The surface this nanobody covered lies at the C-terminal end of the target sequence: one face of a helix, the loops on either side of it, and a short strand. The target was ribonuclease inhibitor-like isoform X2 from Cyprinidae, and the sequence shown may be a single domain of it.

Target sequence: MDSHSKLETMKLNNCELTEKSCSVLATVLSSKTILKEMNLNNSRLLNSGVKEICEGLKNPVCELKILKLSDCSITEEGYKALASALRSNPSHLIELDLTGNDPGQSGVKQLSDLLQDTNCQLKTIR

Starting nanobody: QVQLQESGGGLVQAGGSLRLSCAASGFTSSDDIDGWYRQAPGKEREFVAWIDYDGSAKYADSVKGRFTISRDNAKNTVYLQMNSLKPEDTAVYYCARLTVRSRHIELYWGQGTQVTVSS

This is the structural model for those sequences.
Amino acid sequence: MDSHSKLETMKLNNCELTEKSCSVLATVLSSKTILKEMNLNNSRLLNSGVKEICEGLKNPVCELKILKLSDCSITEEGYKALASALRSNPSHLIELDLTGNDPGQSGVKQLSDLLQDTNCQLKTIR
Amino acid sequence: QVQLQESGGGLVQAGGSLRLSCAASGFTSSDDIDGWYRQAPGKEREFVAWIDYDGSAKYADSVKGRFTISRDNAKNTVYLQMNSLKPEDTAVYYCARLTVRSRHIELYWGQGTQVTVSS
């Protein structure tokens, strides 16, 4: 992790991420870095893992532009956490890929409410 | 092949009105959620209005009481009626659609239409 603190892109796709690993990633996101893109595709985060990531995302220090979370076993609780975190820090994220997760009706509502935030800069949601 | 196409922009004097249209093609359902956004020169894109599948609408504070979003499901077209226009409403206006299908969500954008309000 420390050897990559200058990276604009972090790729952790197809990794088995633990809650401890997600907590470290949240710390990276809440630190002042040049990181613009984080790819966690196929990482089996579950709702618990994405909730840990959200602790970093909600911090106004986080200026991440692209977050990829496809096929991470996320359901409506994780969508709620993501929407809440992004509403707390809405001005930076441009692309959110959640392909292959299960938003449920409540997850769709949370994303819709997020998009209605006047400060939300999201251009791509999948 | 999905497409959103805006029309109805133009030059108008302050206090005037315009009606924007967003024609949607290639979409297979009416459960989608539609909105309008705008981007003024040198500024970030901002939310203007949103309409849910049940017809419920929400507006940015800066346009409440002046703008009205509506939808004609038979024509698959979303409208933005803009009244009492001000110079600060000058922007490129984009329509957007959030589609929802069987665990698939996607946000689509139109190409944009210019609205210029002269004082």
């Amino acid at each position: 992790m420390d050897s990559h603190s200058k990276l604009e892109t972090m790729k952790l796709n197809n990794c088995e991420l633990t809650e401890k690993s997600c907590s470290v990633l949240a710390t990276v996101l809440s630190s002042k870095t040049i990181l613009k893109e984080m790819n966690l595709n196929n990482s089996r985060l579950l709702n618990s893992g994405v909730k840990e990531i959200c602790e970093g995302l909600k911090n106004p220090v986080c200026e991440l532009k692209i977050l990829k979370l496809s096929d991470c076993s996320i359901t409506e609780e994780g969508y709620k956490a993501l929407a809440s975190a992004l509403r707390s820090n809405p001005s930076h994220l441009i692309e959110l890929d959640l392909t292959g997760n299960d938003p449920g009706q409540s997850g769709v509502k949370q994303l819709s409410d997020l998009l209605q935030d006047t400060n939300c800069q999201l251009k791509t949601i999948r | 092949q999905v497409q959103l196409q805006e029309s109805g922009g133009g030059l108008v004097q302050a206090g005037g009105s315009l009606r924007l249209s967003c024609a949607a093609s290639g979409f297979t359902s009416s459960d989608d959620i539609d909105g309008w956004y705008r981007q003024a020169p040198g500024k970030e894109r901002e939310f203007v209005a949103w309409i849910d599948y049940d017809g419920s609408a929400k507006y940015a504070d800066s346009v409440k009481g002046r703008f009205t979003i509506s939808r004609d499901n038979a024509k698959n077209t979303v409208y933005l009626q803009m009244n009492s226009l001000k110079p600060e409403d000058t922007a490129v206006y984009y329509c957007a659609r959030l589609t929802v299908r069987s665990r698939h969500i996607e946000l689509y954008w139109g190409q944009g239409t210019q609205v210029t309000v002269s004082s």

Structures and outcomes were all computed rather than measured, with each mutation's effect inferred from a prediction of the interface. Residues are numbered sequentially along each chain, not by an antibody scheme. Each trial was built on and compared with the parent, the best design up to that point.

Trial 1 made K58I, and predicted binding was much weaker. In the parent, K58 in the binder's CDR2 lay against Q116 on the target helix. With isoleucine there, the nanobody could not be placed reliably. A shorter, branched side chain may be a poor substitute for flexible lysine beside a polar glutamine.

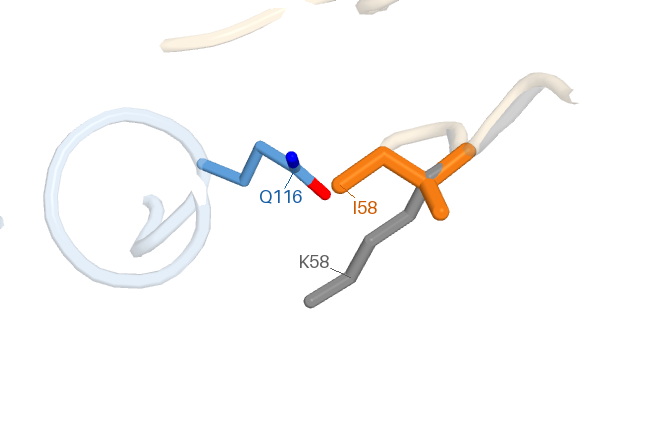
K58I laid onto the parent's pose near target Q116, with the old side chain in gray, the new one in orange and the target in blue. Dashes in these pictures mark polar contacts in a single prediction; a bond that most other predictions lack is treated as absent in the text.

A57S, in trial 2, left predicted binding essentially unchanged. Neither alanine nor serine made a lasting target contact from this CDR2 position, so the added hydroxyl apparently had little to offer. The starting design remained the parent.

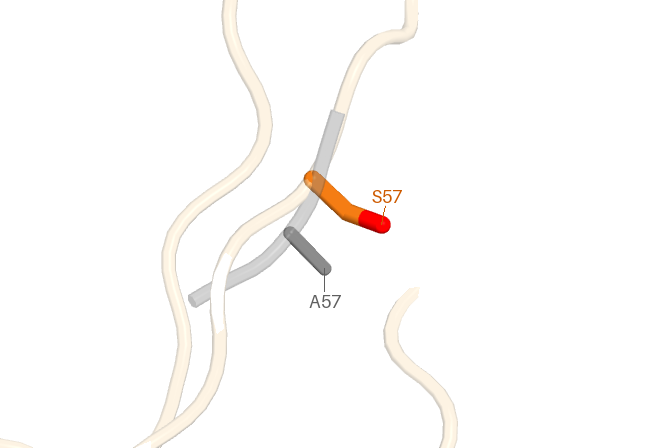
A57S, with no target residue close enough to be drawn.

With L98Y in trial 3, the nanobody was predicted to bind far worse. Its CDR3 residue L98 had rested on S112 and L115 of the target helix, and the variant had no dependable pose. Tyrosine's rigid ring may be too large for the space that leucine filled.

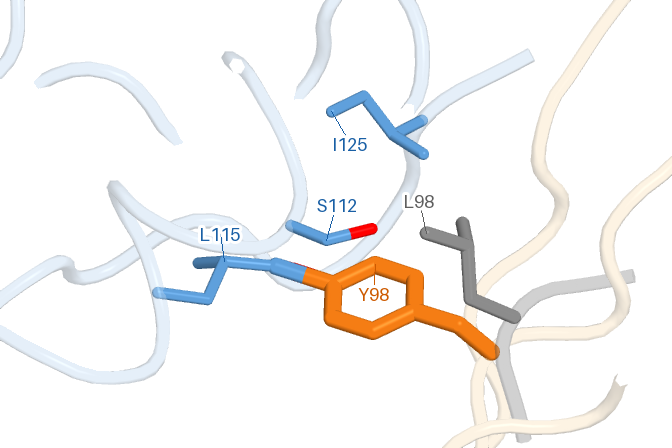
L98Y with target S112, L115 and I125.

Trial 4 combined I33L/K58I and greatly reduced predicted binding. In the parent, I33 in CDR1 only grazed target S112, while binder K58 met target Q116. No convincing complex emerged. Since K58I had caused a large drop alone, this result said little about I33L.

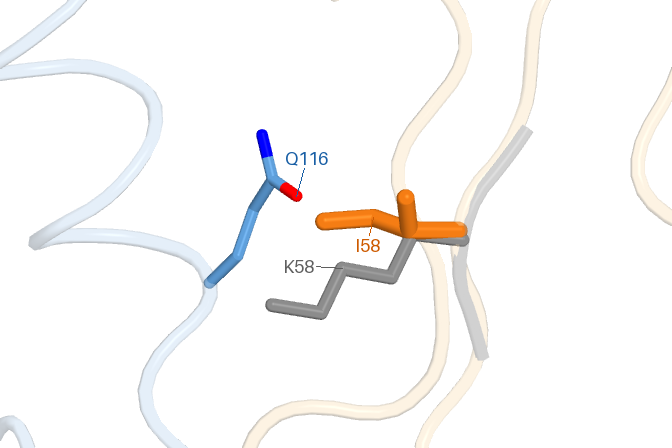
K58I overlaid on the parent's pose, beside target Q116.

Trial 5 introduced L98D, and predicted binding was again much weaker. Leucine's contacts with target S112 and L115 gave way to an uncertain pose. Burying a carboxylate beside a hydrophobic residue means stripping away its water, which is costly. Together with the tyrosine result, this suggested that binder position 98 needs both moderate size and nonpolar character.

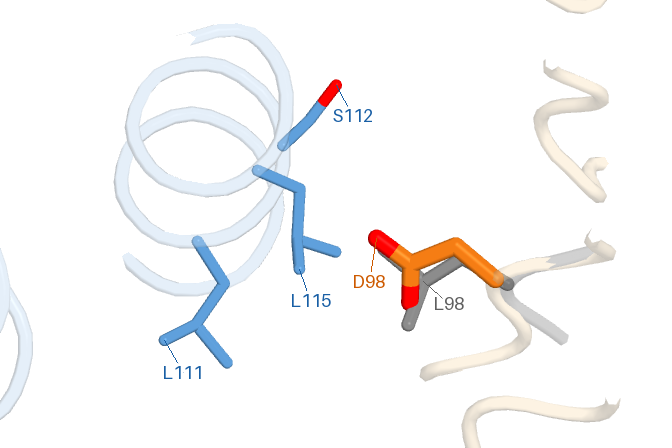
L98D on the parent's pose, with target L111, S112 and L115.

Trial 6 tested I33L alone, and predicted binding improved. Where isoleucine had brushed only target S112, leucine lightly touched V108 as well. Moving the side chain's branch one carbon outward may give a better fit against the helix, though such faint contacts hardly explain the gain. This variant became the parent.

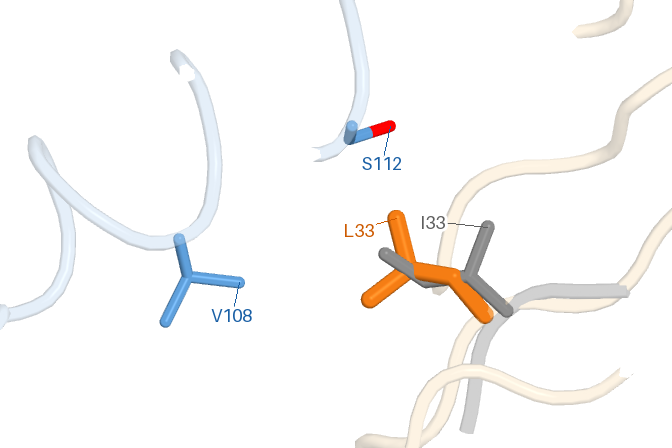
I33L with target V108 and S112.

The L33I/R103S variant of trial 7 was predicted to bind much worse. R103, in the binder's CDR3, had pressed against target D102 and formed a salt bridge with it, whereas serine only skimmed target G100 and N101. Position 33 kept its light contacts. Losing arginine's reach and charge plausibly mattered, but the trial also undid the favorable I33L.

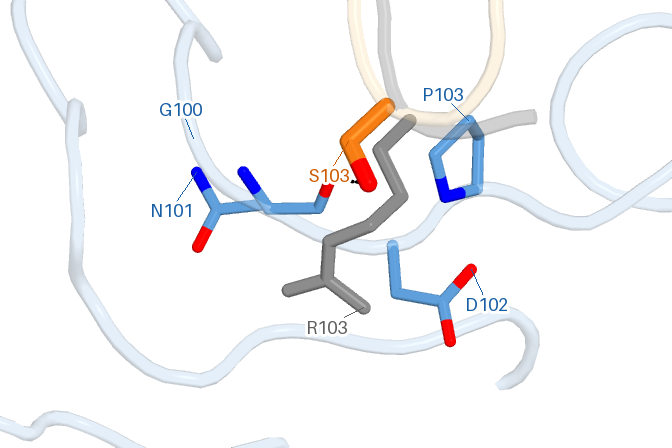
R103S beside the target loop from G100 to P103.

In trial 8, L33T/R103Q weakened predicted binding. Threonine kept a faint contact with target S112 but not V108. Glutamine made no salt bridge and only brushed target N101, D102 and P103, while binder L98 gained contact with target S112. The drop was smaller than in trial 7, perhaps because glutamine retains more of arginine's length, although position 33 differed too.

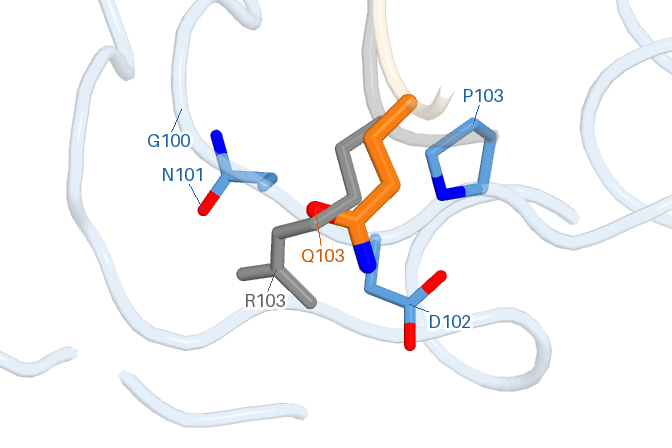
R103Q with target G100, N101, D102 and P103.

Trial 9 paired D52L/R103G, and predicted binding was sharply reduced. In the parent, D52 in CDR2 just reached target S112, and binder R103 paired with target D102. The variant could not be positioned with confidence. Leucine cannot hydrogen bond through its side chain, and glycine removes the side chain while loosening the loop, so either could have contributed.

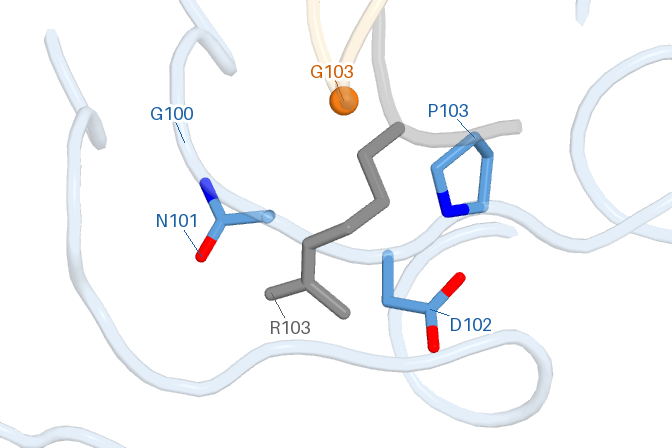
R103G laid onto the parent's pose, near target G100 to P103.

D52I/L107G, in trial 10, made predicted binding far weaker. L107 in CDR3 had nestled against target L115 and I125, and its backbone had hydrogen bonded to that of I125. No reliable pose remained. Glycine can still form backbone bonds but offers almost no hydrophobic surface, a likely cost that could not be separated from that of replacing binder D52 near target S112.

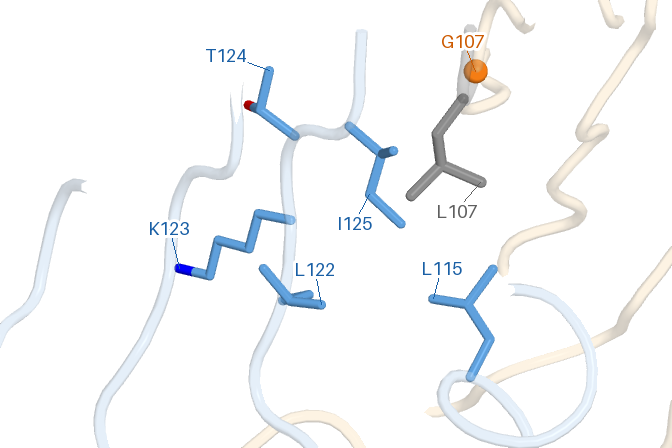
L107G on the parent's pose, with target L115 and L122 to I125.

Trial 11 made Y53S/R103N, which was predicted to bind far worse. CDR2 position 53 had no persistent target contact before or after. Asparagine at binder position 103 made only glancing contact with target N101 and D102, without the salt bridge. Every shorter, uncharged replacement for R103 had thus accompanied a loss, though always alongside another mutation.

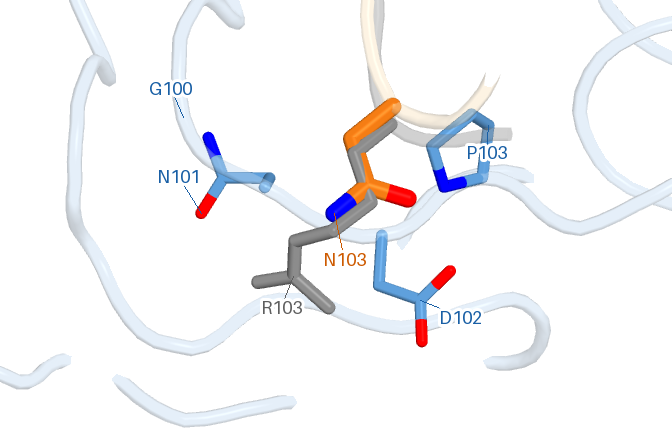
R103N with target G100, N101, D102 and P103.

With D52E/S102Y in trial 12, predicted binding was stronger. Aspartate had scarcely reached target S112, but glutamate, one carbon longer, hydrogen bonded to both S112 and Q116, despite lying near the like charge of target D113. Binder position 102, in CDR3, made no consistent contact as serine or tyrosine. Its neighbor R103 lost the salt bridge to target D102, instead settling against target N101 and forming a backbone-to-backbone hydrogen bond with target G100.

Glutamate's reach is an appealing explanation, but tyrosine may have influenced the loop, and neither mutation was tested alone. The salt bridge, at least, appeared dispensable in this setting. Both mutations joined I33L in the new parent.

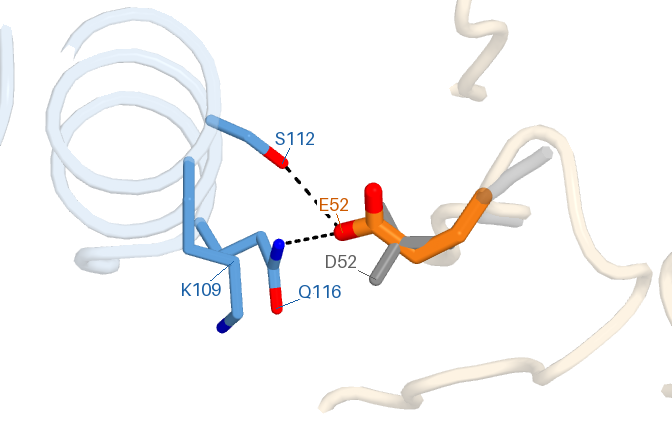
D52E with target K109, S112 and Q116.

Trial 13 tested H104N, and predicted binding was greatly reduced. This CDR3 histidine had only lightly touched target T99 and R126, and asparagine held no regular contact. Next door, binder R103 lost both its backbone bond to target G100 and its contact with N101. Histidine may therefore help hold the loop in shape, a role that its own sparse contacts would not reveal.

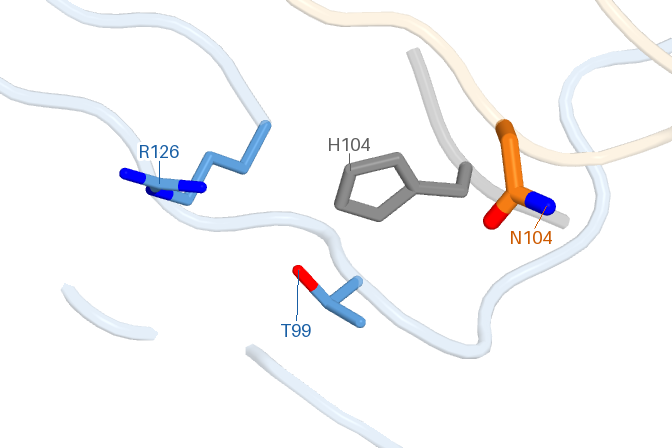
H104N with target T99 and R126.

W50H/I105E followed in trial 14 and was predicted to bind much worse. W50 in CDR2 had hydrogen bonded to target S112 while covering L115 and Q116, and I105 in CDR3 had sat against target P103 and L111. The variant's placement was uncertain. Histidine offers a smaller ring, and glutamate brings charge to a nonpolar patch, so either or both could explain the loss.

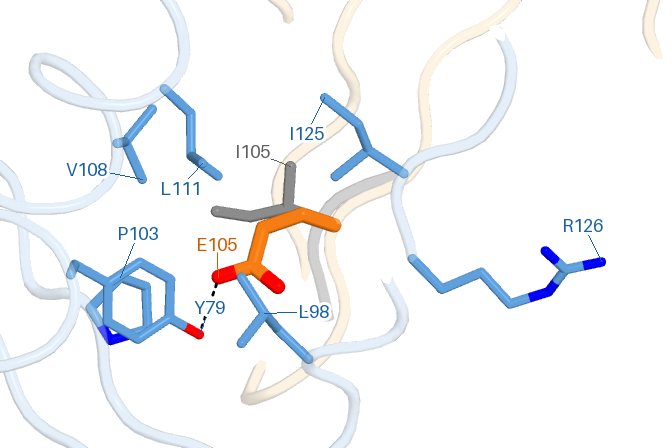
I105E among target residues including P103, V108, L111 and I125.

In trial 15, L107E left predicted binding far weaker. The parent's leucine had lain against target L115 and I125, and the glutamate variant gave no trustworthy pose. As with glycine in trial 10, the likely problem was the loss of hydrophobic contact, here compounded by a charge facing nonpolar side chains.

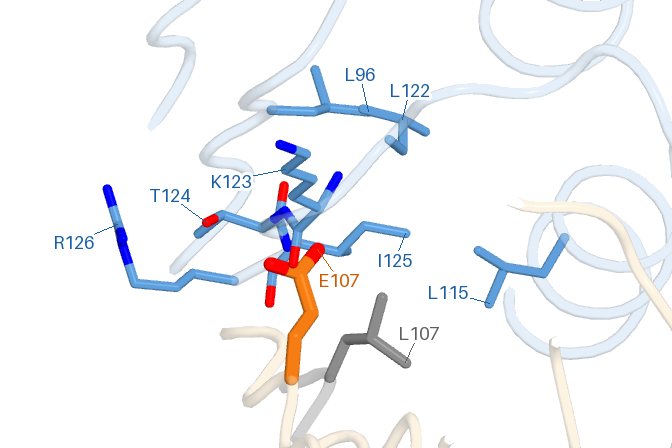
L107E overlaid on the parent's pose, with target residues including L115, L122, K123 and I125.

Trial 16 made W50L, and predicted binding was much reduced. Tryptophan had engaged target S112, L115 and Q116, whereas the leucine variant could not be placed reliably. Hydrophobicity alone was apparently not enough. Tryptophan combines a broad face with a hydrogen bond donor, and neither leucine nor histidine supplies both.

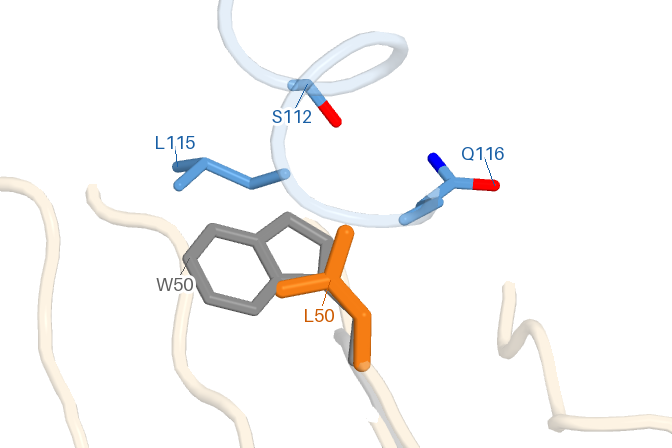
W50L with target S112, L115 and Q116.

The best design in the series was that of trial 12, carrying I33L/D52E/S102Y. It was predicted to bind far better than the start, although confidence in its modelled interface was only moderate.

Final nanobody: QVQLQESGGGLVQAGGSLRLSCAASGFTSSDDLDGWYRQAPGKEREFVAWIEYDGSAKYADSVKGRFTISRDNAKNTVYLQMNSLKPEDTAVYYCARLTVRYRHIELYWGQGTQVTVSS

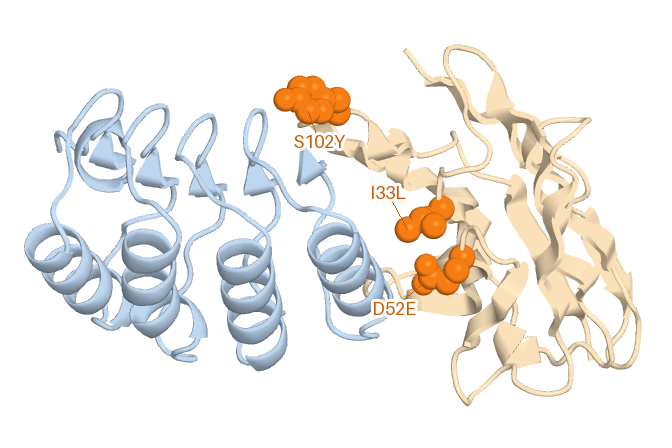
The whole final complex, with the target in pale blue, the binder in pale orange and the side chains that differ from the start as orange spheres.

Against this target, the predictions favor a binder with well-fitted hydrophobic side chains around target L115. That means tryptophan at binder position 50, which also bonds to target S112, and leucines at 98 and 107, the latter spanning target L115 and I125 while pairing with the strand's backbone. Binder V100 and I105 extend this nonpolar surface over target V108, P103 and L111. The framework contributes too, through hydrogen bonds from Y37, R45 and W109 to the target backbone, though these positions were never varied.

Around that center, the predictions favor leucine at binder position 33, lysine at 58 against target Q116, and histidine at 104. With less certainty, because the evidence came from paired mutations, they favor arginine at 103 along the target loop, and glutamate at 52 reaching target S112 and Q116, accompanied by tyrosine at binder position 102. They argue against acidic residues at the hydrophobic contacts, a bulky ring at 98, a smaller side chain at 50, and assuming that a CDR3 residue is free to change just because it makes little contact with the target.